Nanobody substitutions against reductive dehalogenase subunit A

Our target is bacterial reductive dehalogenase subunit A: MTVTRFQDFPLADRDREWDGDSAEQRVRKWAGAEDEPNAAYRDAHVWYDGEKPENFTSYKLLFADVIGGELKAVPRAVMAAGNVMQGGRGGVDLPPGDIDRVKNHLARYYQKMGETAPWDR

Our starting nanobody, numbered sequentially rather than by an antibody scheme: QVQLQESGGGLVEAGGSLRLSCLGSGLILSKLIMGWFRQAPGKEREFVASISGKGGRTNYADSVKGRFTISRDNAKNTVYLQMSSLKPEDTAVYYCAGLSPRNNEVWGQGTQVTVSS

Structure prediction before any mutation:
Amino acid sequence: MTVTRFQDFPLADRDREWDGDSAEQRVRKWAGAEDEPNAAYRDAHVWYDGEKPENFTSYKLLFADVIGGELKAVPRAVMAAGNVMQGGRGGVDLPPGDIDRVKNHLARYYQKMGETAPWDR
Amino acid sequence: QVQLQESGGGLVEAGGSLRLSCLGSGLILSKLIMGWFRQAPGKEREFVASISGKGGRTNYADSVKGRFTISRDNAKNTVYLQMSSLKPEDTAVYYCAGLSPRNNEVWGQGTQVTVSS
């Protein structure tokens, strides 16, 4: 299993700026994952390489940040991941068998934001 | 500080061609998935084309397939969008974007393309 389970995290403000490097560092510290990835760190990403779960580089499409001590899905990050997925195999060379599941995961956050994912329009 | 700079936009007659360029500055484009997006007045920004950093894999929106070609020149740190058979509905501001595995986005300022009938 390489697509993470949808956790229905609360949404951050629609216009919150997204910096994936800073968000990753906050998520890493919040999850207690500074030495190695764990389930909490994984849950903040849409996809991970289940064959190498111990490597931080195995985790892709980070969409959450720690805001006020709480993990929240960031609308701009969800939309950024949506832009990546419009490039076919996710633009990040994801396995073909995972593409629809990644799109479905993201589409649920689009719906939560009151929007339709680009591939469902 | 501009990291991506689009150029090549302008006014062109329907059926004509334009080539857009996206130059990276302080940013190595071959490490990124690169894409072109466009936004017409009063509409949402939409995907046009993308190209992978490796392997040369490309994708296109259905509305531009067969008419537009995305390419890259890594030696010049530049990505191109060759547009042909242009239609008035292609009128928009075209944005170059770089996307990273950690889901960072870098956007250019945009270049206006106007297609007259």
């Amino acid at each position: 299993m390489t697509v993470t389970r949808f956790q229905d995290f609360p949404l951050a403000d629609r216009d919150r700026e997204w910096d994936g490097d800073s968000a990753e560092q906050r998520v890493r510290k919040w999850a207690g994952a500074e030495d190695e990835p764990n389930a909490a760190y994984r849950d903040a990403h849409v996809w991970y390489d289940g064959e190498k779960p111990e490597n931080f580089t195995s985790y892709k499409l980070l969409f959450a940040d720690v805001i006020g001590g709480e993990l929240k899905a960031v609308p701009r990050a969800v939309m950024a991941a949506g832009n990546v997925m419009q490039g076919g195999r996710g633009g990040v060379d994801l396995p073909p068998g995972d593409i629809d599941r990644v799109k479905n995961h993201l589409a649920r956050y689009y719906q939560k934001m009151g929007e339709t994912a680009p591939w469902d329009r | 500080q501009v990291q991506l700079q689009e150029s090549g936009g302008g006014l062109v007659e329907a059926g004509g061609s334009l080539r857009l360029s996206c130059l990276g500055s302080g940013l190595i484009l071959s490490k990124l998935i690169m894409g072109w997006f466009r936004q017409a007045p009063g509409k949402e920004r939409e995907f046009v084309a993308s190209i992978s950093g490796k392997g040369g894999r490309t994708n296109y929106a259905d509305s531009v397939k067969g008419r537009f070609t995305i390419s890259r020149d890594n030696a010049k740190n530049t990505v191109y969008l060759q547009m042909s058979s242009l239609k008035p509905e292609d009128t928009a501001v075209y944005y170059c974007a770089g996307l990273s595995p950690r889901n960072n986005e870098v956007w250019g300022q945009g270049t206006q393309v106007t297609v007259s009938s």

Every structure and outcome here is computed, and none is measured in the lab.

1. We begin in the binder's CDR3 loop, with arginine 102 to histidine and asparagine 103 to phenylalanine. According to the prediction, this mutant is worse at holding the target. Arg102 forms a salt bridge with target Glu24, while Asn103 hydrogen-bonds to the target's backbone at Leu62, Ala77 and Ala81. The mutant has no reliable pose, so we can only suspect the lost charge, the bulky ring, or both.

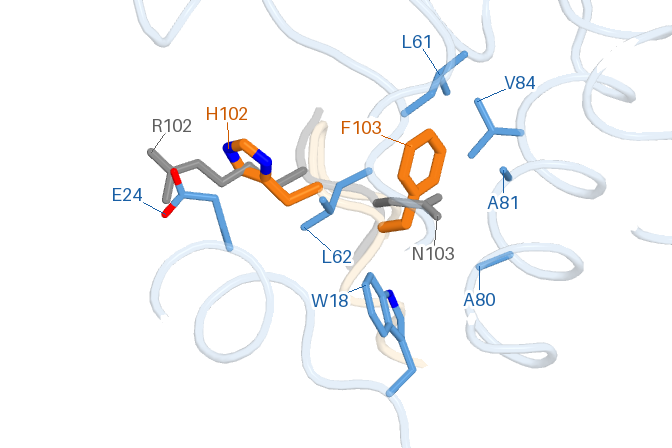
Arginine 102 to histidine and asparagine 103 to phenylalanine near target Trp18, Glu24 and Leu62, with old side chains gray, new ones orange and target residues blue. Here and below, any dashes link polar atoms that lie close in one sampled model; only those that persist from model to model count as bonds in the text.

2. Now take lysine 54 to glutamate, in CDR2, with asparagine 103 to serine. As far as predicted binding goes, the pair is beneficial, and we carry both forward. Neither residue at 54 makes lasting contact. Ser103 gives up the target's alanines, keeps hydrogen bonds to its Trp18 and Leu62, and settles against Trp18, while Arg102 gains a salt bridge with target Asp21. A smaller side chain may seat the loop better.

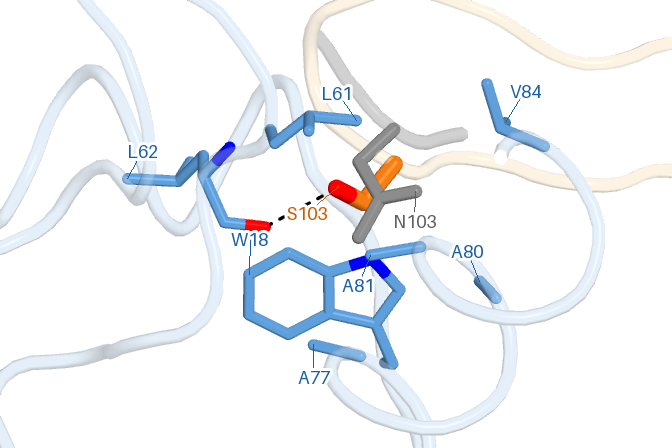
Asparagine 103 to serine among target Trp18, Leu61, Leu62 and Ala81.

3. The mutant with isoleucine 33 to valine, in CDR1, and proline 101 to valine is one to drop, with weaker predicted binding. The shorter Val33 still touches target Gly91 but loses Val92. Pro101 pairs backbone to backbone with target Leu61, whereas Val101 lies against Leu61, Ala81 and Val84 and bonds to Trp18, which Ser103 lets go. Removing the rigid proline may let the loop rearrange unfavorably.

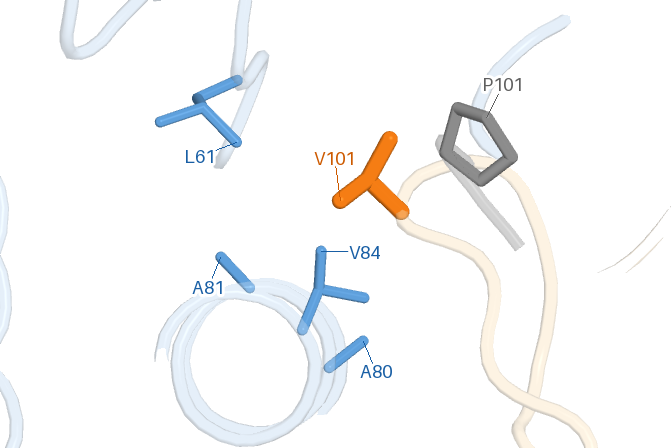
Proline 101 to valine near target Leu61, Ala81 and Val84, with the old binder overlaid on the new pose.

4. If we change serine 52 to glycine and leucine 99 to isoleucine, binding is probably compromised. Ser52 only grazes target Gly90 and Gly91, and glycine loses even that. Ile99, in CDR3, meets target Asn83 and Val84 just as leucine does. The contacts say little about the decline.

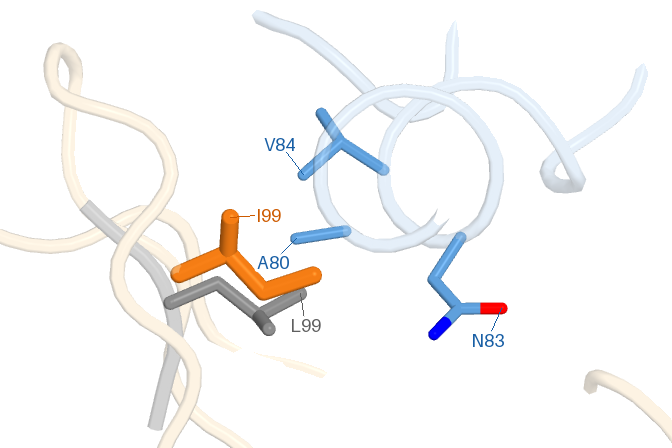
Leucine 99 to isoleucine beside target Ala80, Asn83 and Val84.

5. Versus the best design so far, the mutant with arginine 57 to glutamate and asparagine 104 to tyrosine is probably a much weaker binder. Arg57 pairs with target Asp93, and Asn104 hydrogen-bonds to target Gly20 and Asp21. No dependable pose emerges, but glutamate could repel Asp93, and tyrosine may be too large to sit against Gly20.

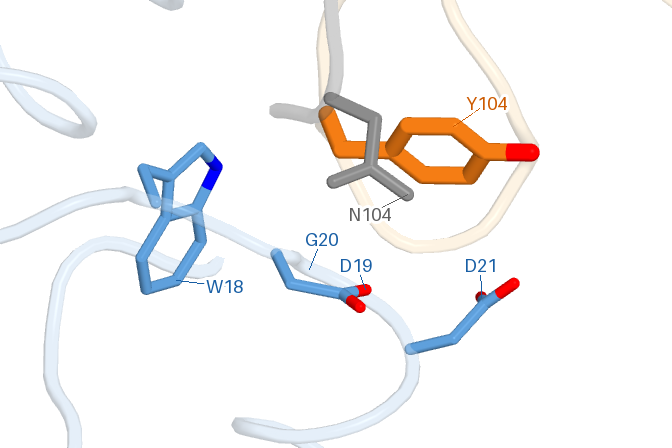
Asparagine 104 to tyrosine beside target Asp19, Gly20 and Asp21.

6. Next come asparagine 104 to glutamate and glutamate 105 to glutamine, which the prediction says make the binder far worse at holding the target. Besides the bonds from Asn104, this puts at stake the one from Glu105 to target Asn83. The mutant's placement is uncertain, though a negative charge beside target Asp21 is a plausible liability.

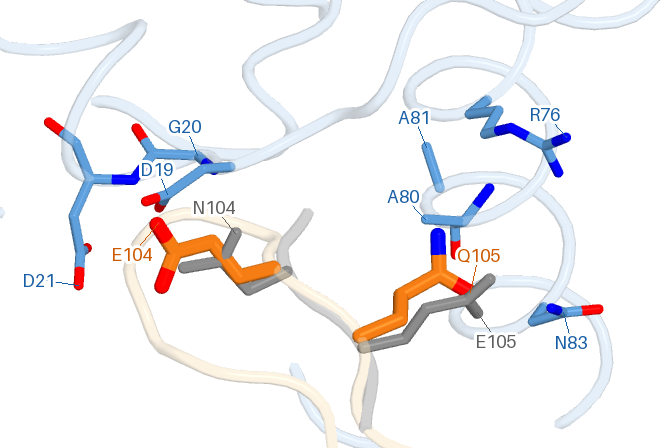
Asparagine 104 to glutamate and glutamate 105 to glutamine near target Asp21 and Asn83, overlaid on the earlier design's pose.

7. Back in CDR1, leucine 32 to tyrosine with isoleucine 33 to aspartate is highly beneficial for predicted binding, and both stay. Position 32 makes no lasting contact either way. Where Ile33 simply rests on target Gly91 and Val92, Asp33 forms a salt bridge with target Lys60 and a hydrogen bond to the backbone of Asp93, plausibly outweighing the nearby like charge. The pose also shifts: framework Phe37 and Phe47 move onto target Val84 and Gly90, and Glu44 loses its bridge to target Arg121.

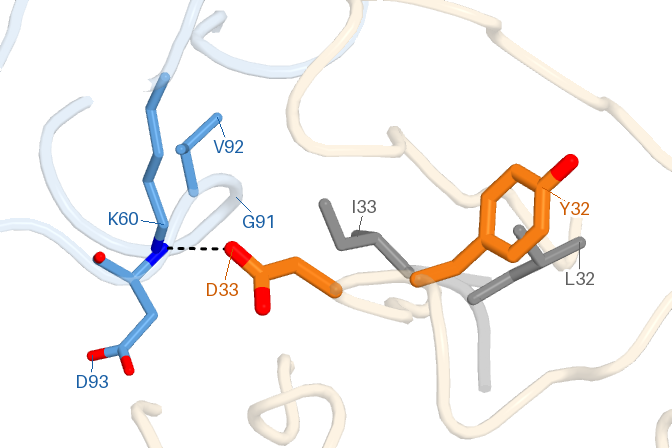
Leucine 32 to tyrosine and isoleucine 33 to aspartate, with target Lys60, Val92 and Asp93.

8. The mutant with aspartate 33 to phenylalanine and arginine 102 to leucine is a discard, predicted to bind much more weakly. Phe33 lies against target Val84, Gly90 and Gly91 but cannot pair with Lys60. Leu102 covers much the same surface as arginine, without the salt bridges to target Asp21 and Glu24. Hydrophobic contact seems a poor replacement for these charge pairs.

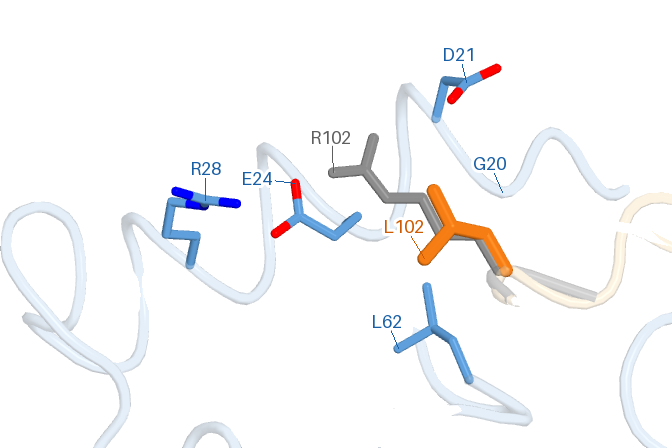
Arginine 102 to leucine beside target Gly20, Asp21, Glu24 and Leu62.

9. If we make proline 101 to glutamate and arginine 102 to isoleucine, binding is probably badly compromised. Pro101 now rests on target Lys60 and makes backbone bonds with Leu61 and Leu62. The mutant cannot be placed with confidence, but it removes both the proline's constraint and the charge facing the target's acidic helix.

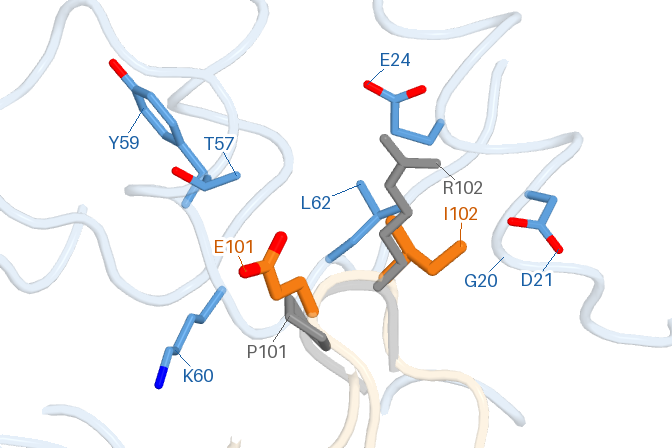
Proline 101 to glutamate and arginine 102 to isoleucine near target Asp21, Glu24 and Lys60.

10. Against the best design so far, serine 50 to threonine with arginine 57 to asparagine probably gives a far weaker binder. Ser50 hydrogen-bonds to the backbone of target Gly90, whereas Thr50 just leans on Gly91. Asn57 reaches target Asp93 with a hydrogen bond in place of a salt bridge. Asp33 also loses target Lys60, so the damage may extend beyond CDR2.

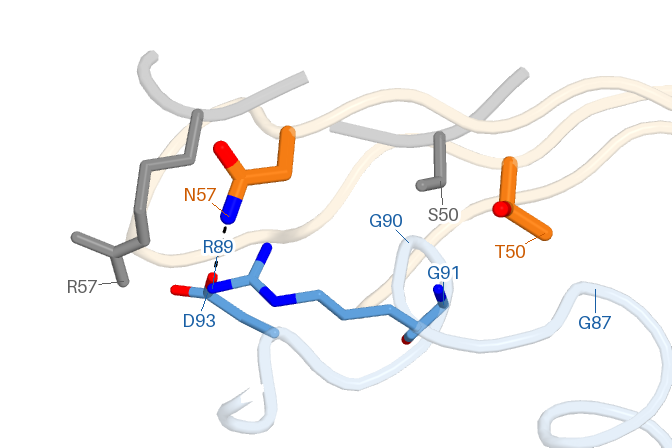
Serine 50 to threonine and arginine 57 to asparagine near target Gly90, Gly91 and Asp93.

11. According to the prediction, serine 50 to alanine with asparagine 59 to leucine leaves the binder much worse at holding the target. Ala50 loses the bond to target Gly90 and gains nothing. Asn59 touches that same glycine, while Leu59 lies against target Gly87 and Arg89. Neither new side chain can hydrogen-bond to this loop, and the bridge from Asp33 to target Lys60 again disappears.

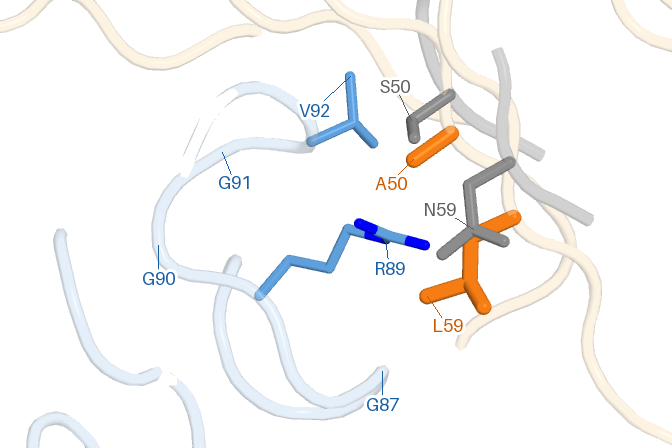
Serine 50 to alanine and asparagine 59 to leucine beside target Gly87, Arg89 and Gly90.

12. At the same positions, serine 50 to valine with asparagine 59 to arginine is beneficial for predicted binding, and both carry forward. Val50 trades the hydrogen bond for nonpolar contact with target Gly91 and Val92. Arg59 goes beyond asparagine's single touch, bonding to the target's backbone at Arg89, Gly90 and Val92. A glycine-rich loop exposes its carbonyls, which should suit arginine's several hydrogen-bond donors.

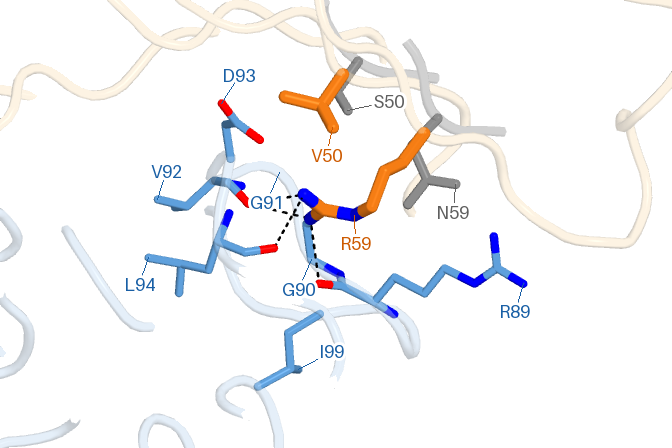
Serine 50 to valine and asparagine 59 to arginine along target Arg89, Gly90, Gly91 and Val92.

13. The mutant with glycine 55 to threonine and arginine 59 to asparagine is set aside, with far weaker predicted binding. Thr55 adds a hydrogen bond to target Asp93, where glycine has no lasting contact. Asn59, however, reaches only target Gly87, giving up arginine's hold along the loop.

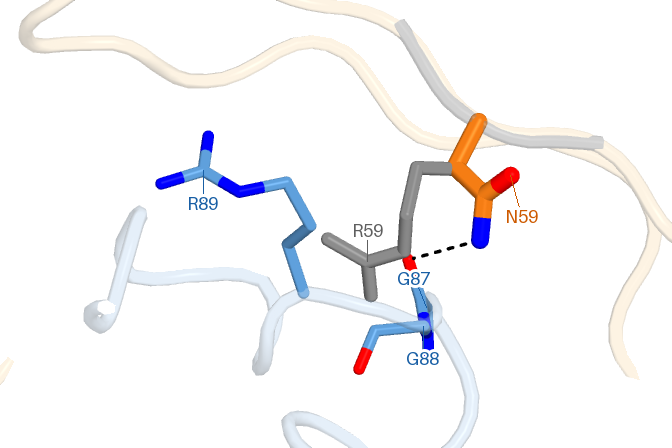
Arginine 59 to asparagine near target Gly87 and Arg89, with the old binder overlaid on the new pose.

14. If we instead pair glycine 55 to threonine with valine 50 to serine, binding is probably about unchanged, and we adopt neither. Ser50 swaps valine's packing for a bond to target Gly90, which Arg59 releases, and Thr55 again bonds to target Asp93. Since threonine is tolerated here, losing Arg59 likely explains the previous mutant's decline.

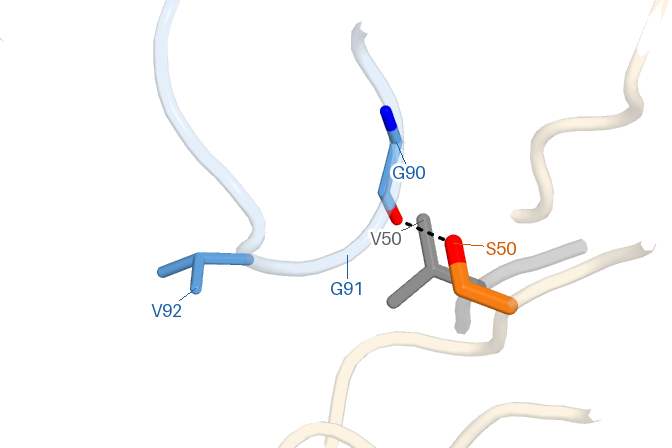
Valine 50 to serine beside target Gly90, Gly91 and Val92.

15. Compared with the best design so far, the mutant with serine 52 to tyrosine and leucine 99 to tyrosine is probably much the weaker binder. Ser52 sits against target Asp93, and Leu99 against the target helix at Ala80, Ala81 and Val84. There is no trustworthy pose, but either ring could crowd its site.

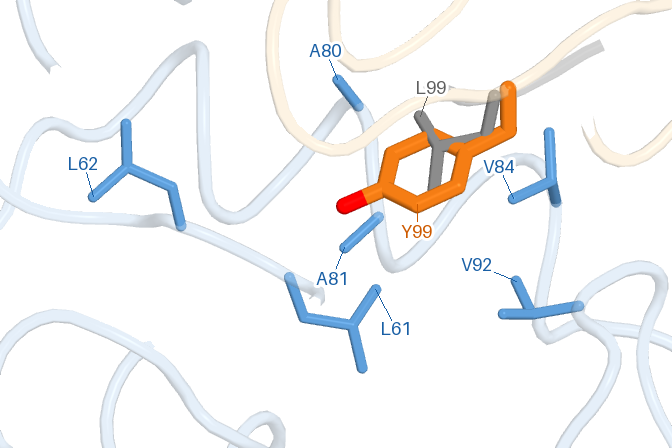
Leucine 99 to tyrosine near target Ala80, Ala81 and Val84, overlaid on the earlier design's pose.

16. Arginine 102 to lysine with serine 103 to lysine is predicted to make the binder far worse at holding the target. Lysine keeps the charge at 102 but lacks the broad head with which arginine spans target Asp21 and Glu24. At 103, it may not fit between target Trp18 and Leu62. With no settled pose, both explanations are tentative.

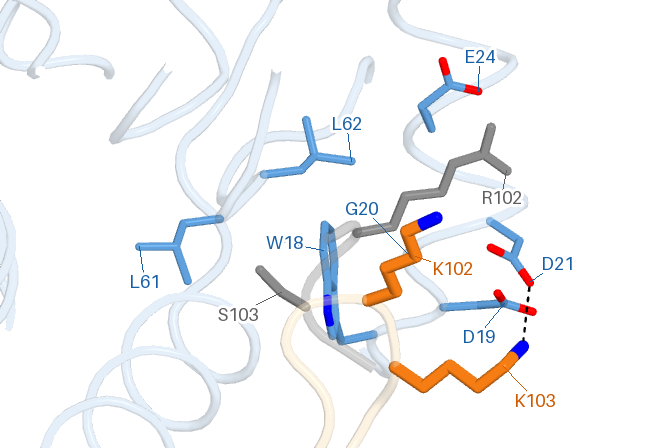
Arginine 102 and serine 103, each to lysine, among target Trp18, Asp21, Glu24 and Leu62.

17. For predicted binding, valine 50 to threonine with proline 101 to glutamate is strongly detrimental. Thr50 bonds to the backbone of target Gly91 but loses Val92. Glu101 merely brushes target Lys60 and its neighbors, without proline's backbone bonds to Leu61 and Leu62. The salt bridges from Asp33 to target Lys60 and from Arg102 to target Asp21 also go, suggesting a wider loosening.

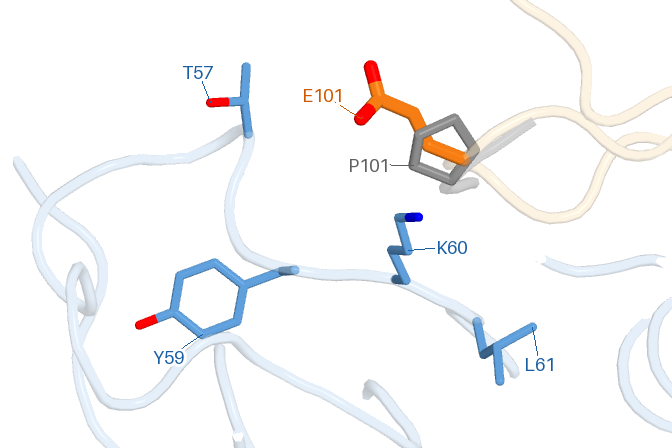
Proline 101 to glutamate beside target Tyr59, Lys60 and Leu61.

18. The mutant with aspartate 33 to asparagine and arginine 102 to glutamate is dropped, as it is expected to bind far more weakly. Asparagine lacks the charge that pairs with target Lys60, and glutamate would face the like charges of target Asp21 and Glu24. The pose is too uncertain to confirm either effect.

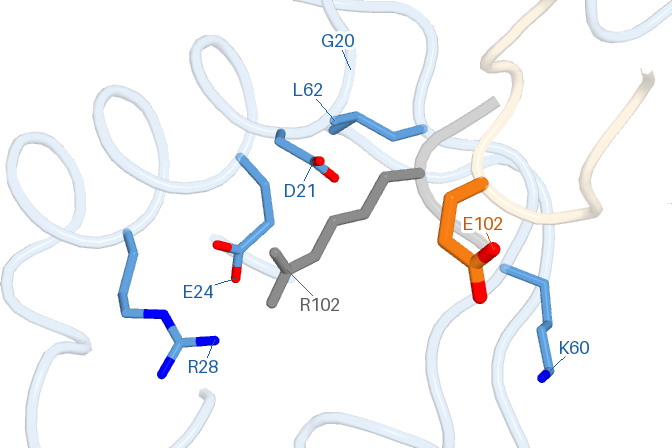
Arginine 102 to glutamate near target Asp21, Glu24 and Arg28.

The best design overall is mutant 12, which carries Tyr32, Asp33, Val50, Glu54, Arg59 and Ser103. It has a confidently modelled interface and is predicted to bind far better than our starting nanobody.

Its sequence: QVQLQESGGGLVEAGGSLRLSCLGSGLILSKYDMGWFRQAPGKEREFVAVISGEGGRTRYADSVKGRFTISRDNAKNTVYLQMSSLKPEDTAVYYCAGLSPRSNEVWGQGTQVTVSS

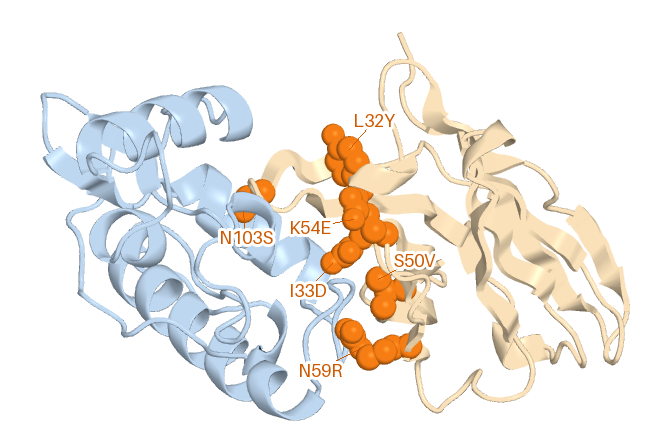
The final complex, with the target pale blue, the binder pale orange and side chains that differ from the start as orange spheres.

So what does this target want? Because the substitutions come in pairs, single positions are inferences, but the predictions favor matched charges: binder Asp33 facing target Lys60, Arg57 facing Asp93, and Arg102 facing Asp21 and Glu24. Along the target's glycine-rich loop, they favor the binder's Arg59 bonding to the backbone, with valine or serine at 50.

In CDR3, they favor Leu99 against the target helix, Pro101 alongside target Leu61 and Leu62, a small polar residue at 103, and Asn104 and Glu105 bonding to target Gly20 and Asn83. Framework Phe37, Phe47 and Trp107 add packing, though no mutant tests them.

The predictions argue against removing or reversing the paired charges, replacing the proline, and putting bulky side chains at binder positions 52, 99, 103 or 104.